A phenylalanine sits on a strand of this bacterial YaeQ family protein, and the starting nanobody laid its long CDR3 loop right across it. An accessible aromatic ring offers a broad, greasy surface to pack against, while the strand that carries it offers backbone hydrogen bonds.

The target sequence: MALKATIYKAVVNVADLDRNQFLDANLTLAQHPSETQERMMLRLLAWIKYANERLQFTRGLSSDDEPELWQLNDHLGIDLWIELGLPDEKRLKKACSRAQEVALFAYNSRAAEIWWQQNQNKLAAYPKLTIWYLDDAQLALLSAFADRTMTLQATLQDGGIWLSDDRNNLEIHLTAWQQPA

The starting nanobody: QVQLVESGGGLVQPGGSLRLSCAASGFSFSTPGNIFLGWFRQAPGQGLEAVAAINLKFGVIYYADSVKGRFTISRDNSKNTLYLQMNSLRAEDTAVYYCAAIFFGNSRISRAPEYWGQGTLVTVSS

Folding the sequences together gives this model.
Amino acid sequence: MALKATIYKAVVNVADLDRNQFLDANLTLAQHPSETQERMMLRLLAWIKYANERLQFTRGLSSDDEPELWQLNDHLGIDLWIELGLPDEKRLKKACSRAQEVALFAYNSRAAEIWWQQNQNKLAAYPKLTIWYLDDAQLALLSAFADRTMTLQATLQDGGIWLSDDRNNLEIHLTAWQQPA
Amino acid sequence: QVQLVESGGGLVQPGGSLRLSCAASGFSFSTPGNIFLGWFRQAPGQGLEAVAAINLKFGVIYYADSVKGRFTISRDNSKNTLYLQMNSLRAEDTAVYYCAAIFFGNSRISRAPEYWGQGTLVTVSS
């Protein structure tokens, strides 16, 4: 019998000044038993970065066929496929063949830098693929927001992400390792 | 009923200063909900640009990179008024400036702030 996920709730208020979009969302995050709290909070950050009423968390680590998040259109197509971690090229090729846009959030600084050195030339061939990197120091600060019930204010401006709650205030900057052609 | 009324626009030479005011009614700065309140501008033929804003509940302030170090947002809770102090003005700052507000907490998507003032014109010209 598989271990049960740990359930987190987040009320997120997003002011996206780069897209002129303002959104309130009530999110449920299921932390998989093999998922660190850092990875779960990175999934939440990815949702905030790409905030949209159709953007959904999936079964993630429980499914080989699903990303961590996706945005589906009305025709069962995939407009946005979001991956976390350091997947191999085969996984990213599959994502790019299935979705209109693919975003990867790479983390785990030493492993990510080695992975990037090994893969960057191959991945440059994928025009739909964006690769963001978040270093370990920023990920640790992001993880301090984790609570079973979170109320978060997010503001996106000029590529930065400001995140606040009653106790914490953090400005996050994702490094763009690759952007779409 | 929420109303926002801007004032303080005008003609100014490059390098000059202006102070914009936004008088708010229908809600209180002293006991705010989760309200994003700020200044937006639109130059002729340009899209809308967020200039400076404050979340009244959390007190976090944001500036566009183009105005950092030159503009200062502030508020006076006793007067229920938001200010934008604009220093070292440039021709590129010429625009209609709007005070605008978003009230969070109703789980909606909006492509623009929900409440707007009428706008005040700022012209920076020799």
């Amino acid at each position: 019998m598989a271990l049960k996920a740990t359930i987190y709730k987040a009320v997120v208020n997003v002011a996206d000044l780069d897209r002129n979009q303002f959104l309130d969302a009530n999110l449920t995050l299921a932390q998989h038993p093999s998922e660190t709290q850092e990875r779960m909070m990175l999934r939440l950050l990815a949702w905030i970065k790409y905030a949209n009423e159709r953007l959904q968390f999936t079964r993630g680590l429980s499914s080989d066929d699903e990303p961590e998040l996706w945005q589906l259109n009305d025709h069962l197509g995939i407009d946005l496929w979001i991956e976390l971690g350091l997947p191999d090229e085969k996984r990213l090729k599959k994502a790019c063949s299935r979705a209109q846009e693919v975003a990867l959030f790479a983390y785990n600084s030493r492993a990510a830098e080695i992975w990037w050195q090994q893969n960057q030339n191959k991945l440059a061939a994928y025009p739909k693929l964006t690769i963001w990197y978040l270093d370990d120091a920023q990920l640790a600060l992001l993880s301090a927001f984790a609570d079973r019930t979170m109320t978060l204010q997010a503001t996106l401006q000029d590529g930065g992400i400001w995140l606040s709650d009653d106790r914490n205030n953090l400005e996050i900057h994702l490094t763009a390792w690759q952007q779409p052609a | 009923q929420v109303q926002l009324v801007e004032s303080g626009g005008g003609l100014v030479q490059p390098g000059g200063s202006l102070r914009l005011s936004c008088a708010a009614s229908g809600f209180s700065f002293s006991t705010p909900g989760n309200i994003f309140l700020g200044w937006f501008r639109q130059a002729p033929g340009q899209g809308l640009e967020a200039v400076a804003a404050i979340n009244l509940k959390f007190g976090v302030i944001y500036y566009a990179d183009s105005v950092k170090g030159r503009f200062t947002i502030s508020r006076d809770n006793s007067k229920n008024t938001l200010y934008l102090q604009m220093n070292s003005l440039r021709a590129e700052d010429t625009a209609v400036y709007y005070c605008a507000a978003i009230f969070f907490g109703n789980s909606r998507i909006s492509r623009a702030p929900e409440y707007w003032g009428q706008g005040t014109l700022v012209t920076v010209s020799s």

All structures and outcomes here were computed, and none was confirmed by experiment. Residues are numbered sequentially along each chain, rather than by an antibody convention.

That phenylalanine is target F22. In the starting model, binder I102 and P113 rested on it, while the CDR3 backbone hydrogen-bonded to target F22 and D24. CDR2 covered a second patch around target Q153, T155 and W162.

## Design 1: N34L

With N34L in CDR1, the nanobody likely ranked below the starting design as a binder. The asparagine had hydrogen-bonded to target N13 and Q153. Leucine is similar in size but its side chain cannot make those bonds, a plausible reason for the decline. The new complex could not be modelled with confidence, so leucine's contacts remained unknown. N34 stayed.

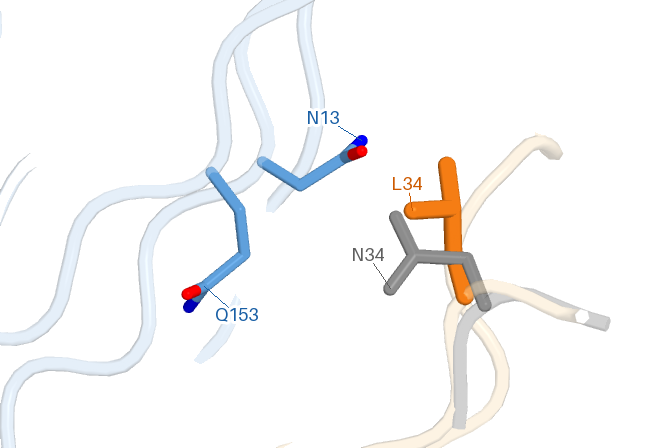
N34L, with the old side chain in gray, the new one in orange and target N13 and Q153 in blue. Here and below, any dashes link polar atoms that lie close in one sampled model; only those that persist from model to model count as bonds in the text.

## Design 2: I109V

Given I109V in CDR3, binding was expected to improve. Isoleucine had packed against target L23 and E53, whereas valine, one carbon smaller, only grazed them and F22.

The loop's backbone pairing also shifted: binder S107 took over from R108 opposite target D24, and binder R111 took over from S110 opposite target F22, giving up its bond to target Q21. This rearrangement may have mattered more than valine's own contacts. The replacement was carried forward.

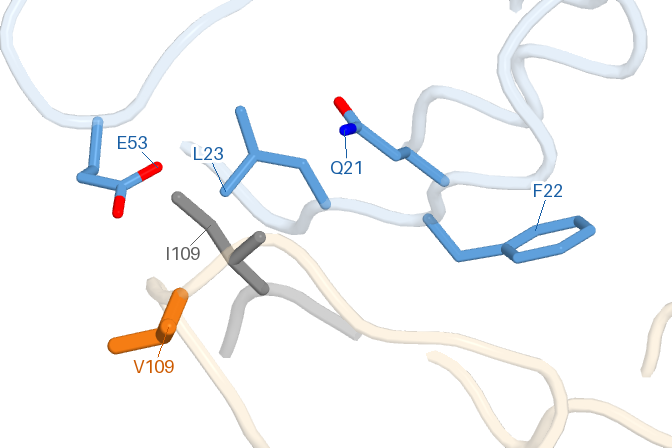
I109V beside target Q21, F22, L23 and E53.

## Design 3: P113E

The P113E variant was predicted to perform better than the best design so far. This CDR3 proline had leaned on target F22, and the glutamate found no lasting partner.

Elsewhere, binder F40 reached target F22, binder N34 regained its bond to target Q153, and the backbone of binder Y63 bonded to target Q157, although some CDR3 contacts with target D24 disappeared. Proline restricts the backbone, so removing it may have let the nanobody settle differently. E113 was kept.

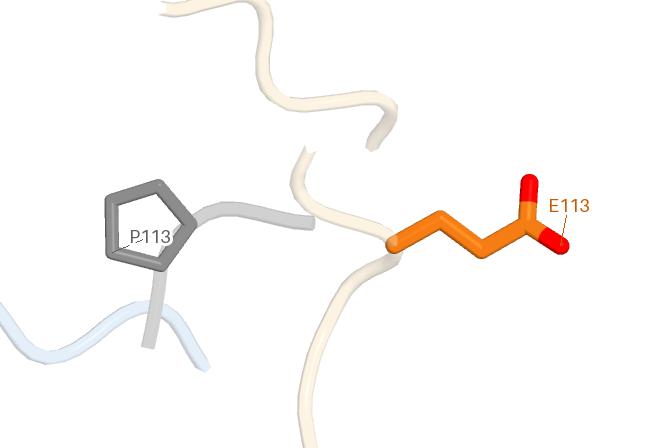
P113E, with the old binder laid onto the new pose and no target residue near enough to draw.

## Design 4: F58G

The F58G variant was modelled as binding far less tightly than the best design so far. The CDR2 phenylalanine had covered target Q153, S164 and D165, while glycine held no consistent contact. Binder N34 also lost its bond to target Q153, and binder F36 and F40 lost some packing. Removing the ring probably took away support for a wider area. F58 stayed.

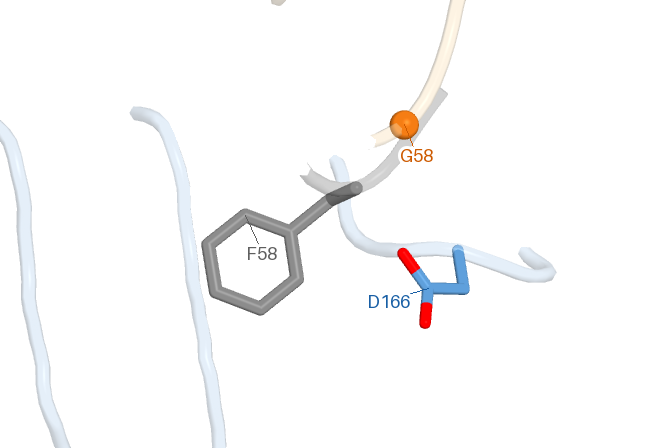
F58G near target D166, with the old binder laid onto the new pose.

## Design 5: G105S and A112G

Together, G105S and A112G in CDR3 sharply reduced predicted binding. Serine added a hydrogen bond to target D24 but lost glycine's backbone bond to target N13. At binder position 112, glycine kept the backbone pairing with target F22 but lost alanine's packing against it.

Either could have hurt, since glycine allows turns that serine resists, and alanine supplies both a methyl group and some stiffness. Neither replacement was kept.

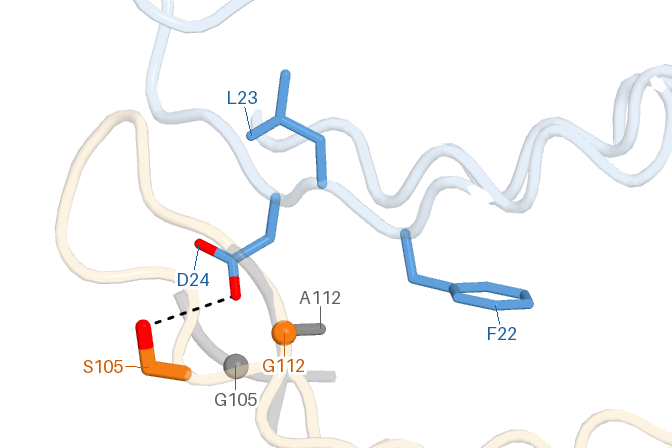
G105S and A112G along target F22, L23 and D24.

## Design 6: V60H and E114K

With V60H in CDR2 and E114K in CDR3, the binder was predicted to rank below the best design so far. Valine had only brushed target S164 and N169, whereas histidine hydrogen-bonded to target W162 and S164 and packed against the tryptophan. Lysine lay against target F22, as glutamate had.

The new bonds may have been outweighed by the charge reversal, or by the lost packing of binder F36 on target L17 and binder N106 on target V11. The pair was dropped.

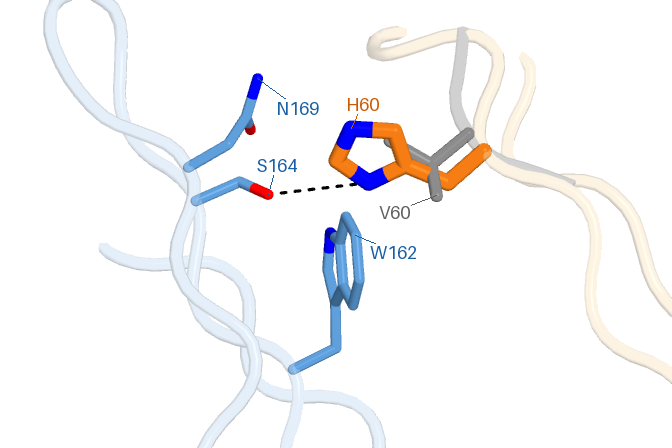
V60H beside target W162, S164 and N169.

## Design 7: R111K

Given R111K in CDR3, expected binding was essentially unaltered. Arginine had rested on target L23 and made a backbone hydrogen bond to target E53, while lysine only skimmed these residues and F22. The positive charge was preserved, and the closer contacts apparently counted for little. R111 stayed.

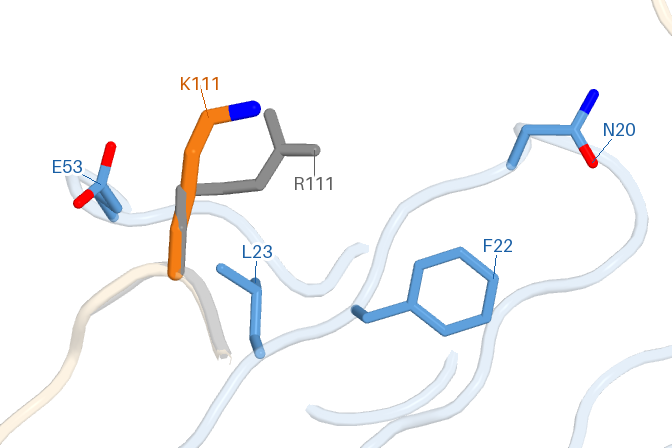
R111K near target N20, F22, L23 and E53.

## Design 8: F58L

Against the target, the F58L variant was computed to perform worse than the best design so far. Leucine still reached target Q153 but no longer covered S164 and D165, and some CDR3 contacts shifted too.

The decline was milder than with glycine, suggesting that this patch rewards coverage: leucine supplied some, and a flat ring supplied more. F58 was retained.

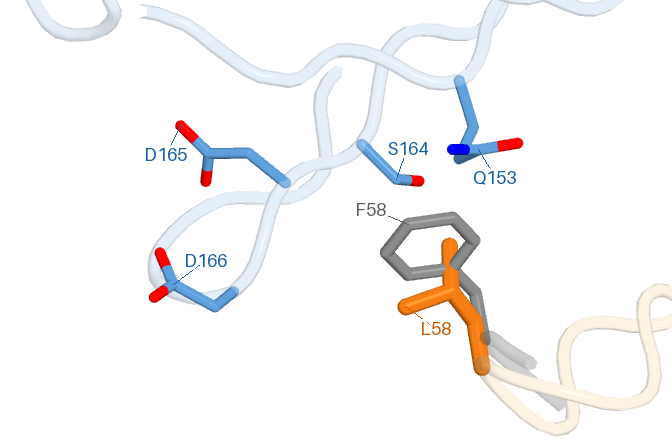
F58L against target Q153, S164, D165 and D166.

## Design 9: F36I and S110V

The complex carrying F36I and S110V was predicted to hold together less tightly than the best design so far. In CDR1, phenylalanine had packed against target A15, L17 and T155, whereas isoleucine made only glancing contact with target A15, Q153 and T155. In CDR3, valine preserved serine's backbone pairing with target D24, though binder G105 lost its bond to target N13.

The lost packing is a plausible cause, but neither replacement was tested alone. Both were discarded.

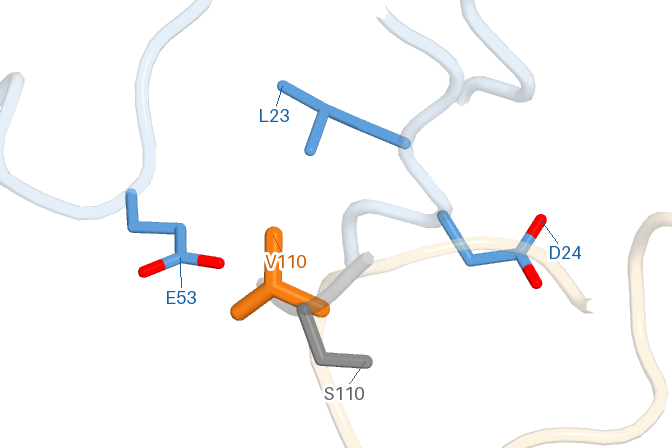
S110V beside target L23, D24 and E53.

## Design 10: S107E

In this binder, S107E reduced predicted binding. The CDR3 serine had lightly touched target D24, A25 and N26, and glutamate grazed only N26. Such faint contacts explain little, although a new negative charge near target D24 could have been unfavorable. S107 stayed.

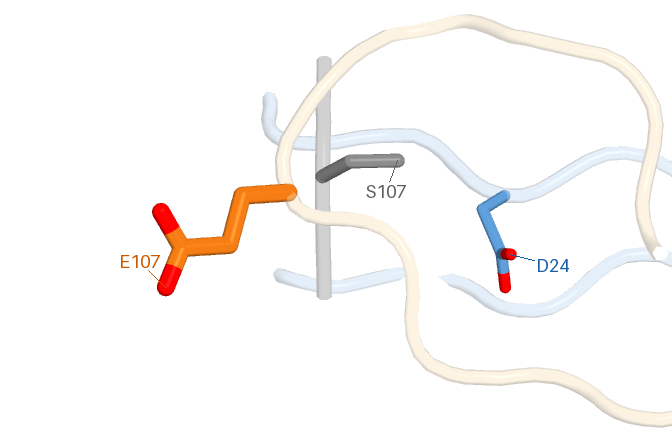
S107E near target D24.

## Design 11: A53I and I102L

With A53I in CDR2 and I102L in CDR3, the nanobody likely ranked far below the best design so far. Binder position 53 went from brushing target L17 to brushing target T155, while position 102 remained against target F22.

Around them, binder F36 moved from target L17 and T155 to N13, binder N34 lost its bond to target Q153, and binder E49 approached the similarly charged target D158. Extra bulk at 53 or altered branching at 102 may have nudged the interface out of place. Neither was kept.

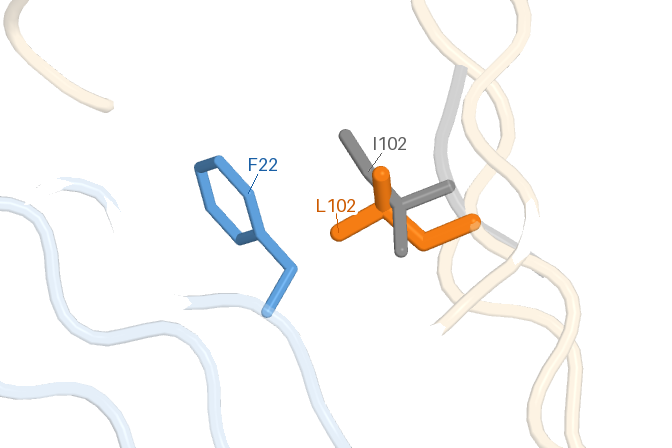
I102L against target F22.

## Design 12: F36L and V109L

Given F36L and V109L, the model expected improved binding. Binder L36 only skimmed target A15, L17 and F22, giving up the ring's firmer packing. Binder V109 had by now settled against target A25, W47 and E53, and leucine kept those partners. Binder R108 gained backbone pairing with target N26, while binder F104 lost touch with target L23.

The longer leucine may have filled the space beside target W47 better, but the gain cannot be assigned to either replacement. Both were carried forward.

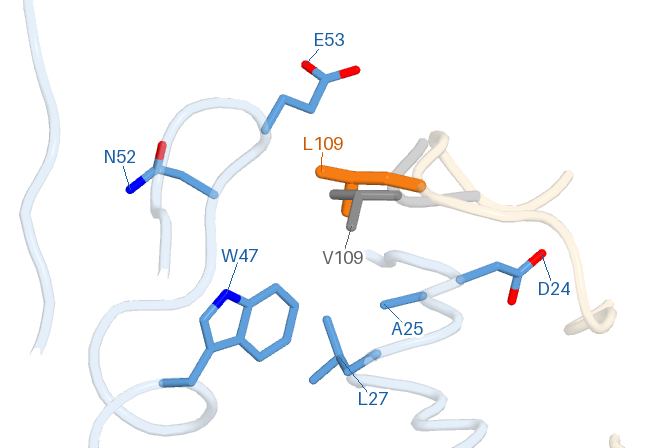
V109L among target residues including A25, W47 and E53.

## Design 13: F104Q and S107Y

The variant with F104Q and S107Y was predicted to perform far worse than the best design so far. Binder F104 had spanned target N13, V14, A15 and F22. Glutamine packed only against N13, though it hydrogen-bonded to target D24, Q153 and the V14 backbone. Tyrosine retained a backbone bond to target N26, but the backbone-to-backbone pairing there was lost, and binder L109 left target W47.

Polar groups must shed water to bond, so the new hydrogen bonds may have been a poor trade for aromatic packing. The bulky tyrosine could also have contributed. Both were dropped.

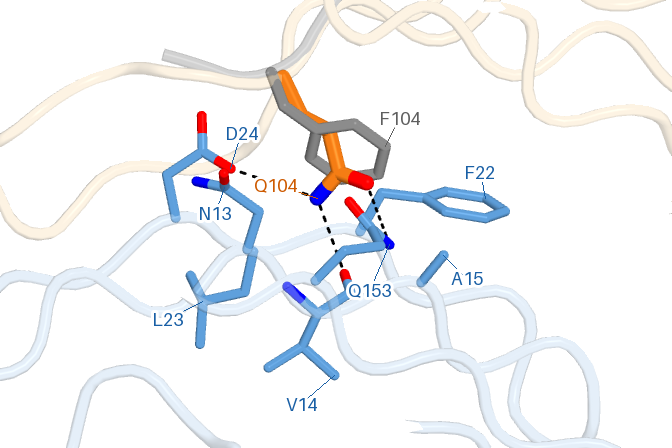
F104Q among target residues including N13, V14, A15, F22, D24 and Q153.

## Design 14: E114Q

The E114Q variant was modelled as binding about as tightly as the best design so far. Both side chains lay against target F22. They are nearly identical in shape, so the negative charge appeared unnecessary here. E114 stayed.

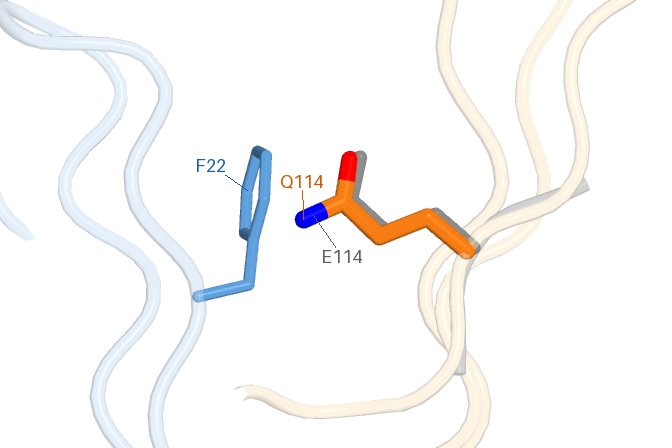
E114Q beside target F22.

## Design 15: N106T and S107V

Together, N106T and S107V lowered computed binding. Asparagine had brushed target V11, D24 and N26, while threonine reached only V11. Valine lost serine's backbone pairing with target N26, binder R108 lost its pairing there too, and binder L109 slipped off target W47.

Both new side chains branch close to the backbone, which may have suited this bend in CDR3 poorly. Neither was kept.

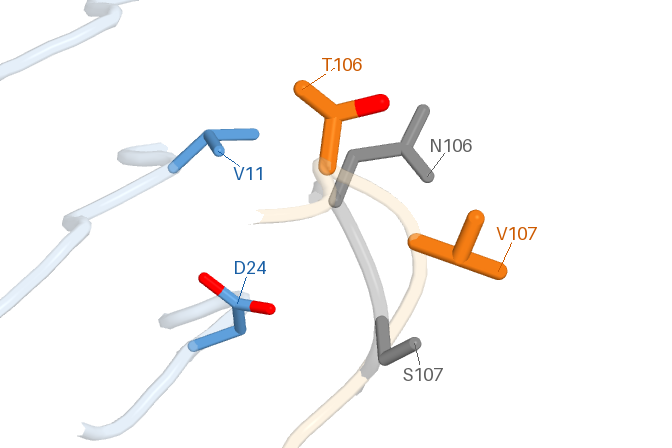
N106T and S107V near target V11 and D24.

## Design 16: L109V and A112G

With L109V and A112G, the binder's predicted rank fell far below that of the best design so far. Valine held on to target A25 and E53 but missed W47. Glycine again kept its backbone pairing with target F22 while losing the packing, and the loop's pairing with target N26 disappeared.

Both designs containing A112G fared very badly, which casts suspicion on it, although it was never tried alone. L109 and A112 stayed.

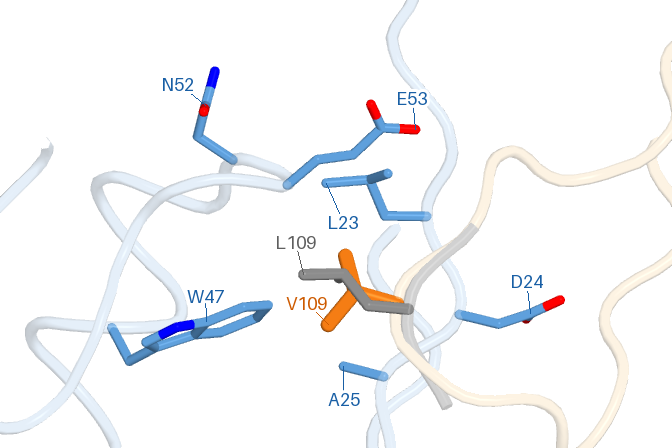
L109V with nearby target residues including A25, W47 and E53.

## Design 17: S107G

Given S107G, binding was expected to remain about the same. Glycine made only light contact with target D24, A25 and N26, and binder positions 107 and 108 lost their backbone pairing with N26. Losing that pairing was therefore probably not enough to explain the earlier declines. S107 was retained.

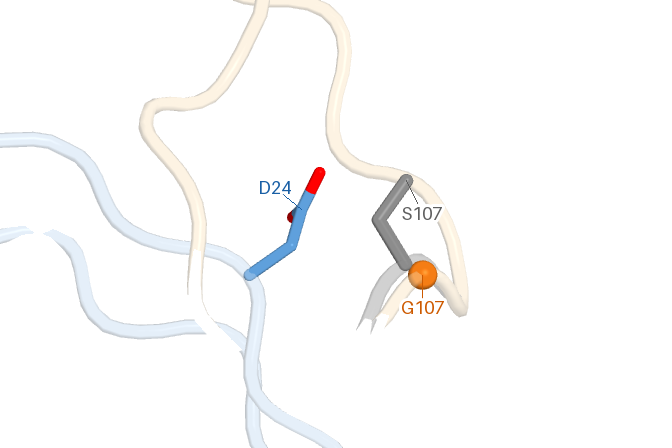
S107G near target D24.

## What this target wants

The best design overall was design 12, which differed from the start by F36L, I109L and P113E. It was predicted to bind far better than the starting nanobody, with a confidently modelled interface.

Its sequence: QVQLVESGGGLVQPGGSLRLSCAASGFSFSTPGNILLGWFRQAPGQGLEAVAAINLKFGVIYYADSVKGRFTISRDNSKNTLYLQMNSLRAEDTAVYYCAAIFFGNSRLSRAEEYWGQGTLVTVSS

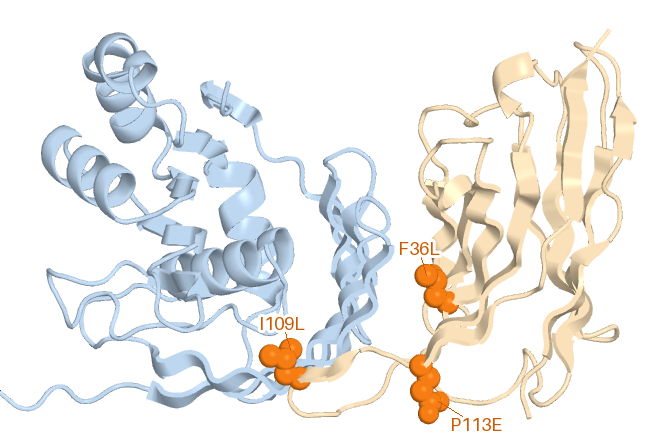
The whole final complex, with the target in pale blue, the binder in pale orange and the side chains changed by F36L, I109L and P113E as orange spheres.

The predictions favored a binder that surrounds target F22, here with F40, I102, F104, A112 and E114, while the backbones of binder S110 and A112 pair with target D24 and F22. The favored CDR3 had an aromatic ring at 104, glycine at 105, leucine at 109 reaching target W47, and alanine at 112, although the evidence for each came from paired replacements, as it did for leucine at 36 in CDR1. At 113, glutamate was preferred to proline despite having no lasting target contact.

Around target Q153, the predictions favored a hydrogen-bonding asparagine at binder position 34 and a broad aromatic ring at 58. Binder Y62 also lay against target L17, T155 and W162, but was never varied.

There was room for lysine at binder position 111, glutamine at 114 and glycine at 107. The predictions argued against leucine at 34, a smaller side chain at 58 and glutamate at 107 near target D24. Less certainly, they argued against crowding positions 53 and 107, removing the methyl group at 112, and trading aromatic packing at 104 for extra hydrogen bonds.